The binder in this post covers the tail end of an LRRcap domain-containing protein from Rhabditida, where a short helix rich in phenylalanine, leucine and isoleucine follows an extended loop.

The target sequence is MLKNIEVLSLPANAIVEMKGLDNLITLRELYLAQNGIQYIKGLKNNMNLEILDLNYNRLRSISNIHHLQKLTDFWAKKNQLDDMADINELVQLPNLKLVYLEMNPFSECSNYRGKVIRMLPQIEKLDATYCRVSLNFFNSFILSAC

The starting design, an 80-residue minibinder, is SKNLLMEMKFEDGTFNAEVNDDGEIETKTVSGVTHAEMKKFVSELEKSVKQAKKKFPEKNIKFKVKEEKDGTIEMKLKIT

Modelled complex:
């Protein structure tokens, strides 16, 4: 019954531990913003996950998500992430497009944006702003006008 | 036939574009852009415009680039 849930949204619910998610194998979108989560766990079997929203939590690391090959959105704004090496967990995610990492201790580092964009060449937006100027966007308009 | 107007500005690491496609306006903002990356984009866009002029000689294609002393770059593309 619960195995067919595709979207789970529990923002602002004082959740401190991720558990009870392993059997929700059809889950595509998980919204857990504004809780007290310190560790990403309990996602071993959620292979269809596309959106993971952990904005405004208490994360100290990025872990246990490198297997989520369908993930397109990873949102971890306003957490306690202080080590840029944690971004390596996201490097293997081929479909990753939209990332939020601002308002973390490591986002105060010099050239934070440049470093993240260089580590994650597959993403399209970081912190709501496009990562690179795409010639294709402009060429499509030129061809259409001609 | 469609009218296209693109107005683009690079200033202090931020690239802003406004595309007016026959009255339909789209905007795009990119931050954290280096001057070198912007110069590369300008060069590639110039090549695309030259190719369009060759392929569609009947179109009135005008492309202007202005560079300021402080590194600001403004670009305007008009196709009618």

Residues numbered above 100 belong to the target here, and the rest to the binder. At the outset, the binder's sheet and helix surround Leu135, Phe138, Phe141 and Ile142, while its third strand runs beside the loop from Tyr130 to Val133. All structures and outcomes are model predictions, untested by experiment. Each trial makes one or two substitutions in the parent, the best design up to that point.

Does changing alanine 52 to aspartate raise, lower or preserve binding? It is predicted to lower it sharply. Ala52, on the binder's helix, only grazes Ile142, and the variant has no reliable pose from which to read new contacts. A larger, charged side chain probably fits poorly beside this hydrophobic residue.

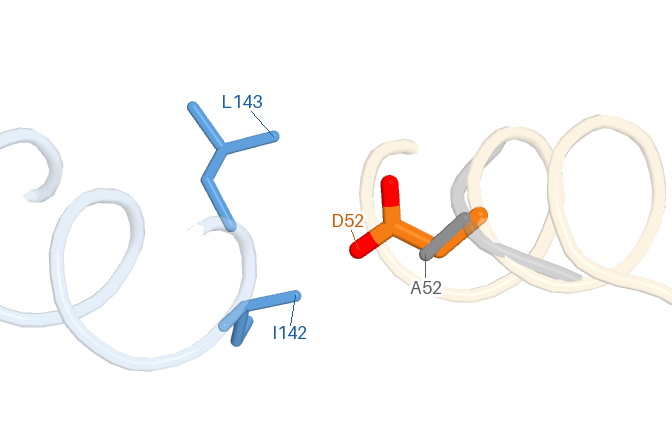
Alanine 52 to aspartate, overlaid on the parent's pose near Ile142 and Leu143, with the old side chain gray, the new one orange and target residues blue. Dashes in these pictures mark polar contacts in a single prediction; the text counts only contacts that most of the models share.

Could lysine 59 to tyrosine weaken the interaction? Yes, the model expects a large loss. From a binder loop, Lys59 hydrogen-bonds to the backbone of Ala145 and rests against the terminal Cys146. The tyrosine variant cannot be placed with confidence. A stiff ring may be unable to reach the backbone as the flexible lysine does.

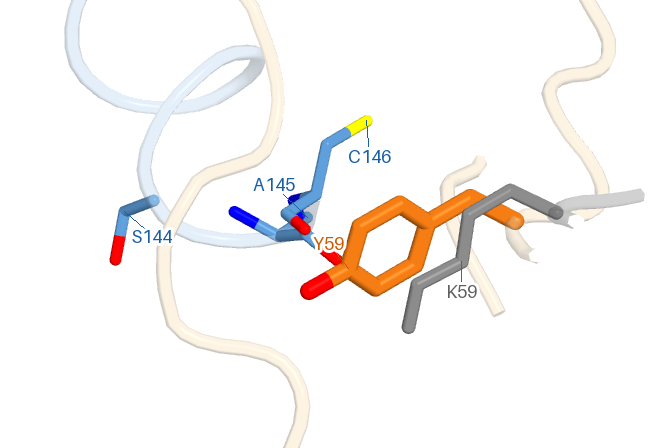
Lysine 59 to tyrosine, overlaid on the parent's pose beside Ser144, Ala145 and Cys146.

Does glutamate 26 to histidine leave the binder better or worse than the parent? Better, by the prediction. On the third strand, Glu26 merely brushes Phe137 and Phe141, whereas histidine packs against Phe141. An aromatic ring is plausibly a better neighbor for phenylalanine than a carboxylate is. His26 becomes part of the parent.

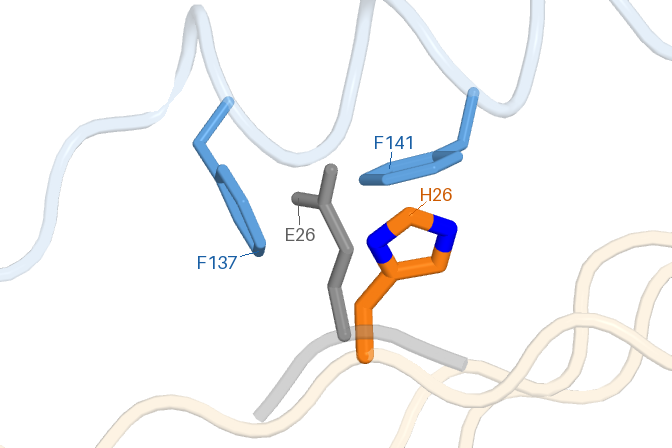
Glutamate 26 to histidine, with the target's Phe137 and Phe141.

What do leucine 4 to lysine and aspartate 21 to threonine together do to binding? They lower it in the model. Leu4, on the first strand, touches Phe141, Ile142 and Ala145, and lysine lets go of Ile142. On the second strand, Thr21 hardly reaches Phe141, which Asp21 lies against. His26 also loses Phe141, although Leu77 and Ile79 pick it up. Poorer coverage of the target's helix may be the cost, but neither substitution can be blamed alone.

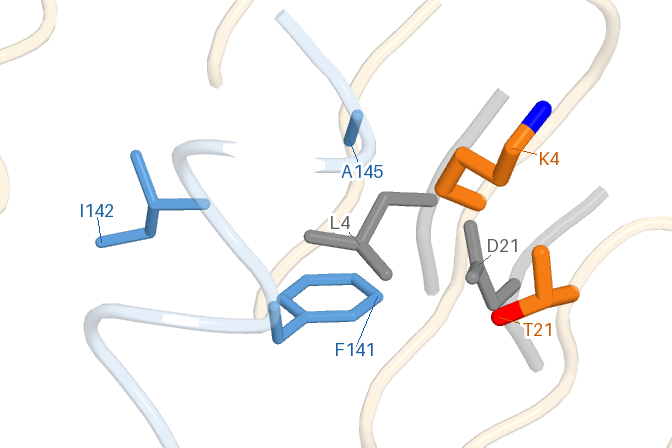
Leucine 4 to lysine and aspartate 21 to threonine, around Phe141, Ile142 and Ala145.

Could aspartate 21 to glutamate, with phenylalanine 56 to tryptophan, weaken the interaction? Unlikely, as predicted binding stays similar. Glu21 keeps Phe141 and adds a hydrogen bond to Ser144. In its loop, Trp56 keeps the contact with Cys146 and extends to Leu143. Meanwhile Leu4 loses Ile142 and Val19 loses Phe138, so gains and losses may cancel. The parent stays.

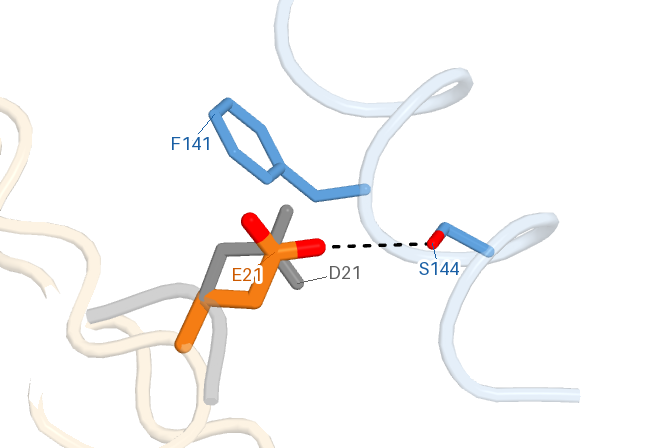
Aspartate 21 to glutamate, with the target's Phe141 and Ser144.

Is the binder better or worse with alanine 52 changed to valine? It is expected to be worse. Valine makes real contact with Ile142, which alanine only skims, and Met6 and Val19 gain contacts too. But a backbone hydrogen bond between Ser31 and Tyr130 disappears. Since aspartate also does badly here, the position may have little room for anything larger than alanine.

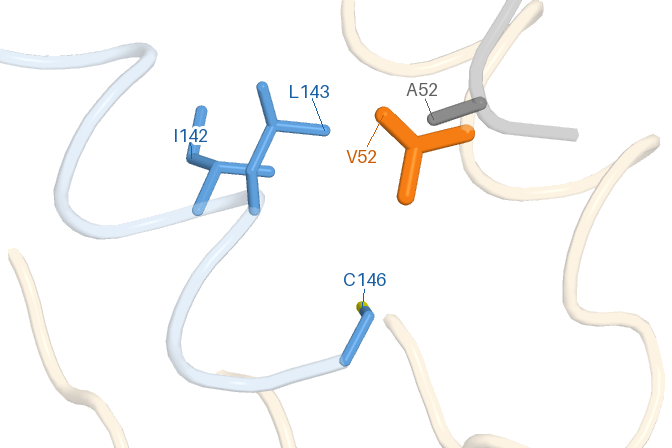
Alanine 52 to valine, near Ile142, Leu143 and Cys146.

Does lysine 28 to phenylalanine raise, lower or preserve binding? The prediction is a steep drop. Lys28 extends from the third strand to lie against Tyr130 and Phe137. Another ring might seem a natural partner for these two, yet no dependable pose emerges. The space may demand a slender, flexible side chain.

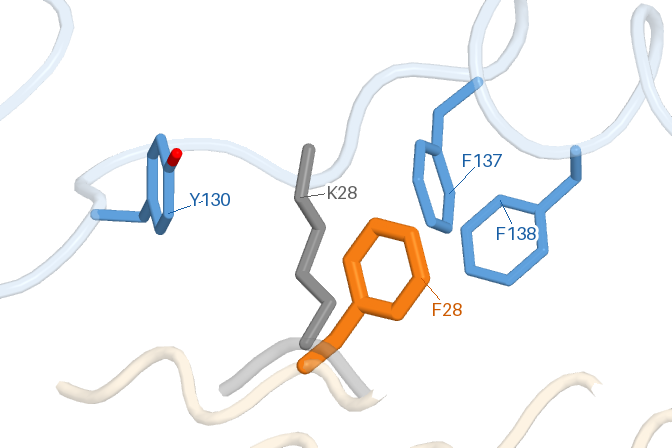
Lysine 28 to phenylalanine, overlaid on the parent's pose among Tyr130, Phe137 and Phe138.

Could valine 30 to histidine and serine 31 to aspartate weaken the interaction? Yes, the model suggests they do. Both sit on the third strand. His30 gains a hydrogen bond to the backbone of Arg132 but gives up valine's contact with Cys131. Asp31 turns serine's hydrogen bond with Arg113 into a salt bridge, while the backbone bond to Tyr130 is lost, as is Glu44's contact with Leu135. The new polar bonds apparently cannot pay for the disturbed pairing with the target's loop.

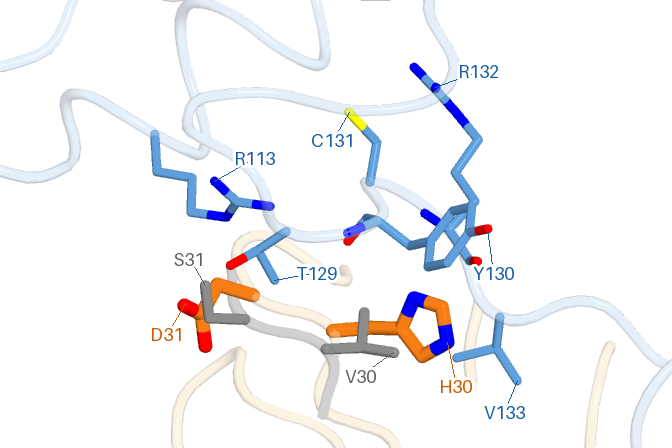
Valine 30 to histidine and serine 31 to aspartate, beside Arg113 and the loop from Thr129 to Val133.

Does leucine 77 to phenylalanine make a better or worse binder? A much worse one, computationally. Both side chains reach Ile142 from the fifth strand, but with phenylalanine, nearby Ile79 loses Ile142, Ala145 and Cys146. Fresh contacts from Val19, Thr29 and Phe41 do not compensate. The bigger ring seems to pry this edge of the binder off the target's tail.

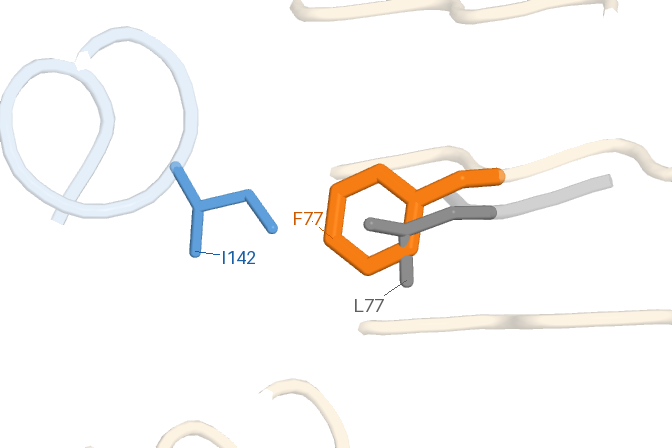
Leucine 77 to phenylalanine, next to the target's Ile142.

Will aspartate 21 to isoleucine raise, lower or preserve binding? It should roughly preserve it, according to the model. Isoleucine keeps the contact with Phe141 and also touches Ser144. Removing the charge brings no clear benefit, perhaps because the position lies at the rim of the interface. Asp21 stays.

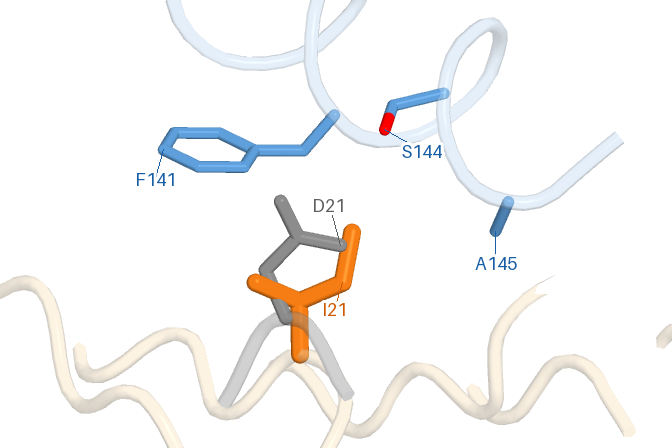
Aspartate 21 to isoleucine, with Phe141, Ser144 and Ala145.

Could lysine 28 to methionine, with serine 31 to proline, weaken the interaction? Unlikely, since the prediction is far stronger binding. Met28 keeps Tyr130 and Phe137 and adds Arg132 and Phe138. Methionine is flexible like lysine but uncharged, which may let it settle where rigid phenylalanine could not.

Pro31 trades serine's hydrogen bonds to Arg113 and Tyr130 for packing against Ile117. Val30 loses Tyr130, but Thr27 now hydrogen-bonds to Thr129 and pairs its backbone with Tyr130, so the strand appears to find a new grip. The credit cannot be divided, and both substitutions enter the parent.

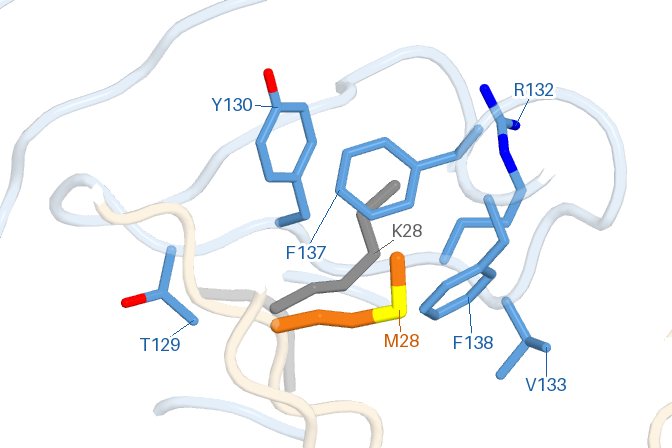
Lysine 28 to methionine, with the old binder overlaid on the new pose near Tyr130, Arg132, Phe137 and Phe138.

Do methionine 6 to alanine and aspartate 21 to leucine leave the binder better or worse? Neither, as modelled binding looks about equal. On the first strand, Ala6 abandons methionine's contacts with Phe138 and Phe141. Leu21 keeps Phe141 and reaches Ala145, which Leu4 loses. Either Met6 is dispensable or the leucine makes up for it, and the pair is not kept.

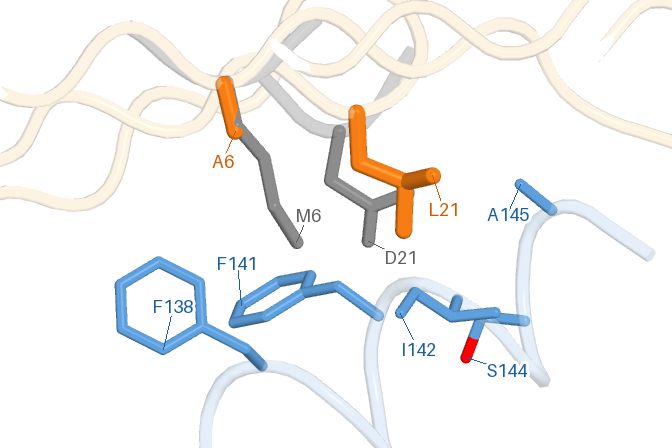
Methionine 6 to alanine and aspartate 21 to leucine, around Phe138, Phe141 and Ala145.

Do glycine 32 to glutamate and valine 33 to phenylalanine raise, lower or preserve binding? They are predicted to raise it. Both lie in the loop after the third strand. Gly32 has no lasting contact, while glutamate forms a hydrogen bond to Asn111 and a salt bridge with Arg118. Phe33 presses against Val133, which Val33 scarcely meets, and Met28 now reaches Val133 as well. Both substitutions are carried forward.

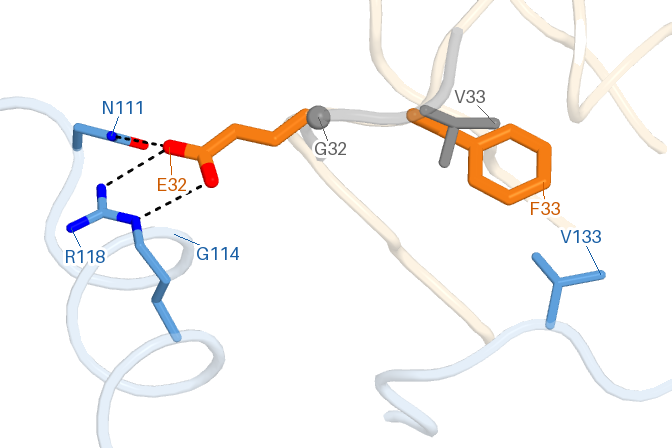
Glycine 32 to glutamate and valine 33 to phenylalanine, with Asn111, Gly114, Arg118 and Val133.

Could glutamate 32 to alanine weaken the interaction? Yes, and by a lot in the model. Alanine loses both Asn111 and Arg118 and finds no stable partner instead. Phe33 is still present, so the result points to the glutamate's polar bonds as an important anchor.

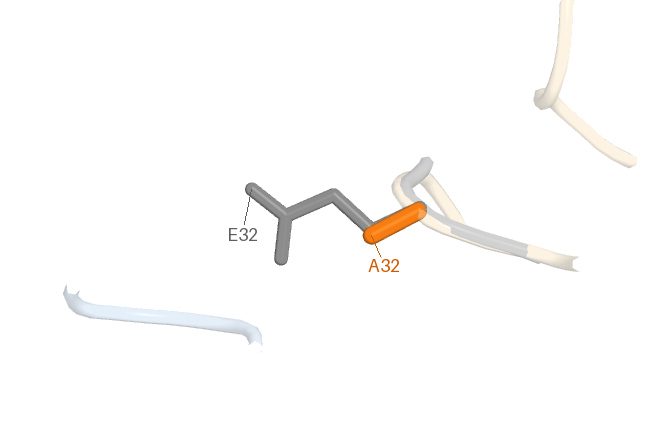
Glutamate 32 to alanine, with the old binder overlaid on the new pose and no target residue near enough to draw.

Is phenylalanine 33 to glutamine better or worse than the parent? Neither, for the two are predicted to bind about equally. Glutamine makes only glancing contact with Val133. Met28 loses that residue and Lys2 loses a hydrogen bond to Ser144, while Met38 moves onto Val133. Phe33 stays, but the earlier gain probably owes more to Glu32.

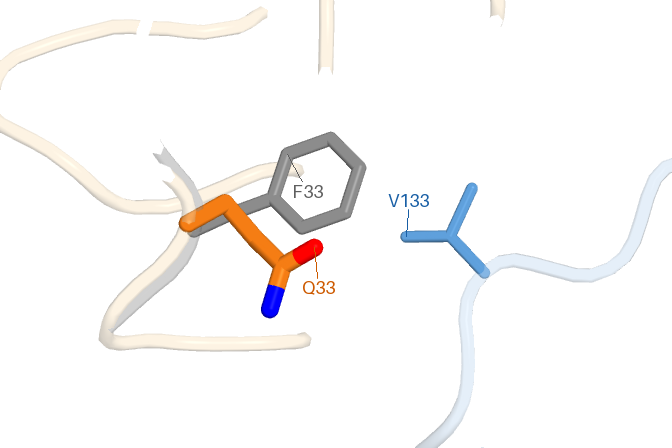
Phenylalanine 33 to glutamine, beside the target's Val133.

Does leucine 4 to tyrosine raise, lower or preserve binding? It lowers the predicted binding. Like lysine before it, tyrosine keeps Phe141 and Ala145 but misses Ile142. Ala17 and Val19 lose Phe138, and Lys2 loses Ser144, despite new contacts from His26 and Leu77. Leucine's compact, branched shape seems to seat the sheet better on the target's helix.

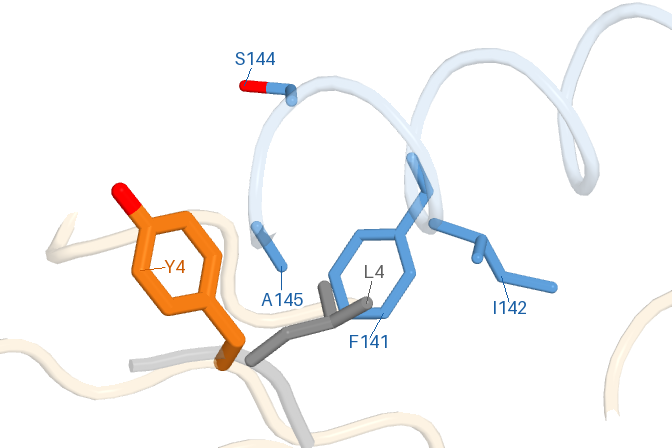
Leucine 4 to tyrosine, near Phe141, Ile142, Ser144 and Ala145.

Could alanine 17 to leucine weaken the interaction? Yes, the model expects it to. From the second strand, Ala17 touches Phe138, and leucine adds Phe137. However, Val19 loses Phe138, Leu4 loses Ile142 and Phe41 loses Leu135. Extra bulk in the middle of the interface probably holds the target's helix away from its other partners.

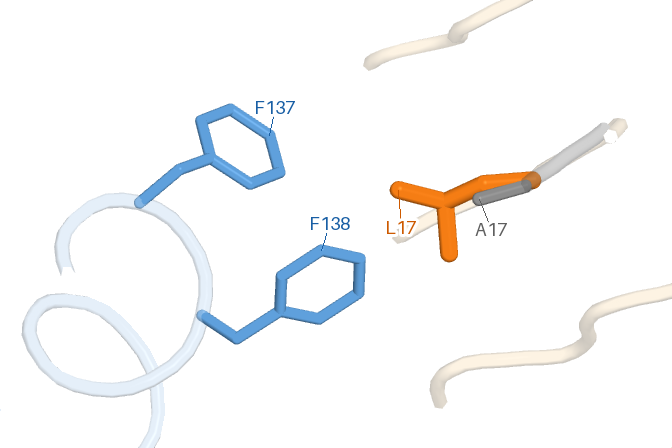
Alanine 17 to leucine, against Phe137 and Phe138.

The best design overall carries His26, Met28, Pro31, Glu32 and Phe33. It has a confidently modelled interface and is predicted to bind far better than the starting design.

Its sequence is SKNLLMEMKFEDGTFNAEVNDDGEIHTMTVPEFTHAEMKKFVSELEKSVKQAKKKFPEKNIKFKVKEEKDGTIEMKLKIT

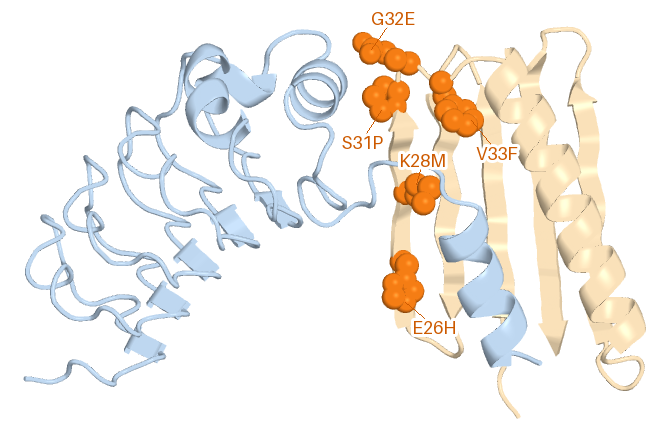
The final complex, with the target pale blue, the binder pale orange and the side chains that differ from the start as orange spheres.

For this target, the predictions favor a snug hydrophobic cradle around Leu135, Phe138, Phe141 and Ile142. The binder builds it from residues including Phe15, Val19, Phe41 and Ile79, with leucine preferred at 4 and 77 and a small alanine at 17 and 52. Lys59 reaches the backbone at the helix's end, and histidine at 26 suits Phe141.

Along the target's loop, they favor backbone pairing with Tyr130, and a flexible, uncharged methionine at 28 together with proline at 31. Just beyond, a glutamate at 32 engages Asn111 and Arg118. Positions 21 and 33 appear to accept polar and hydrophobic side chains alike.

The substitutions to avoid, on these predictions, are aromatic rings at 4, 28, 59 and 77, added bulk at 17 and 52, and removal of the carboxylate at 32. A new contact is worth little here if making it pulls the neighboring residues off the target.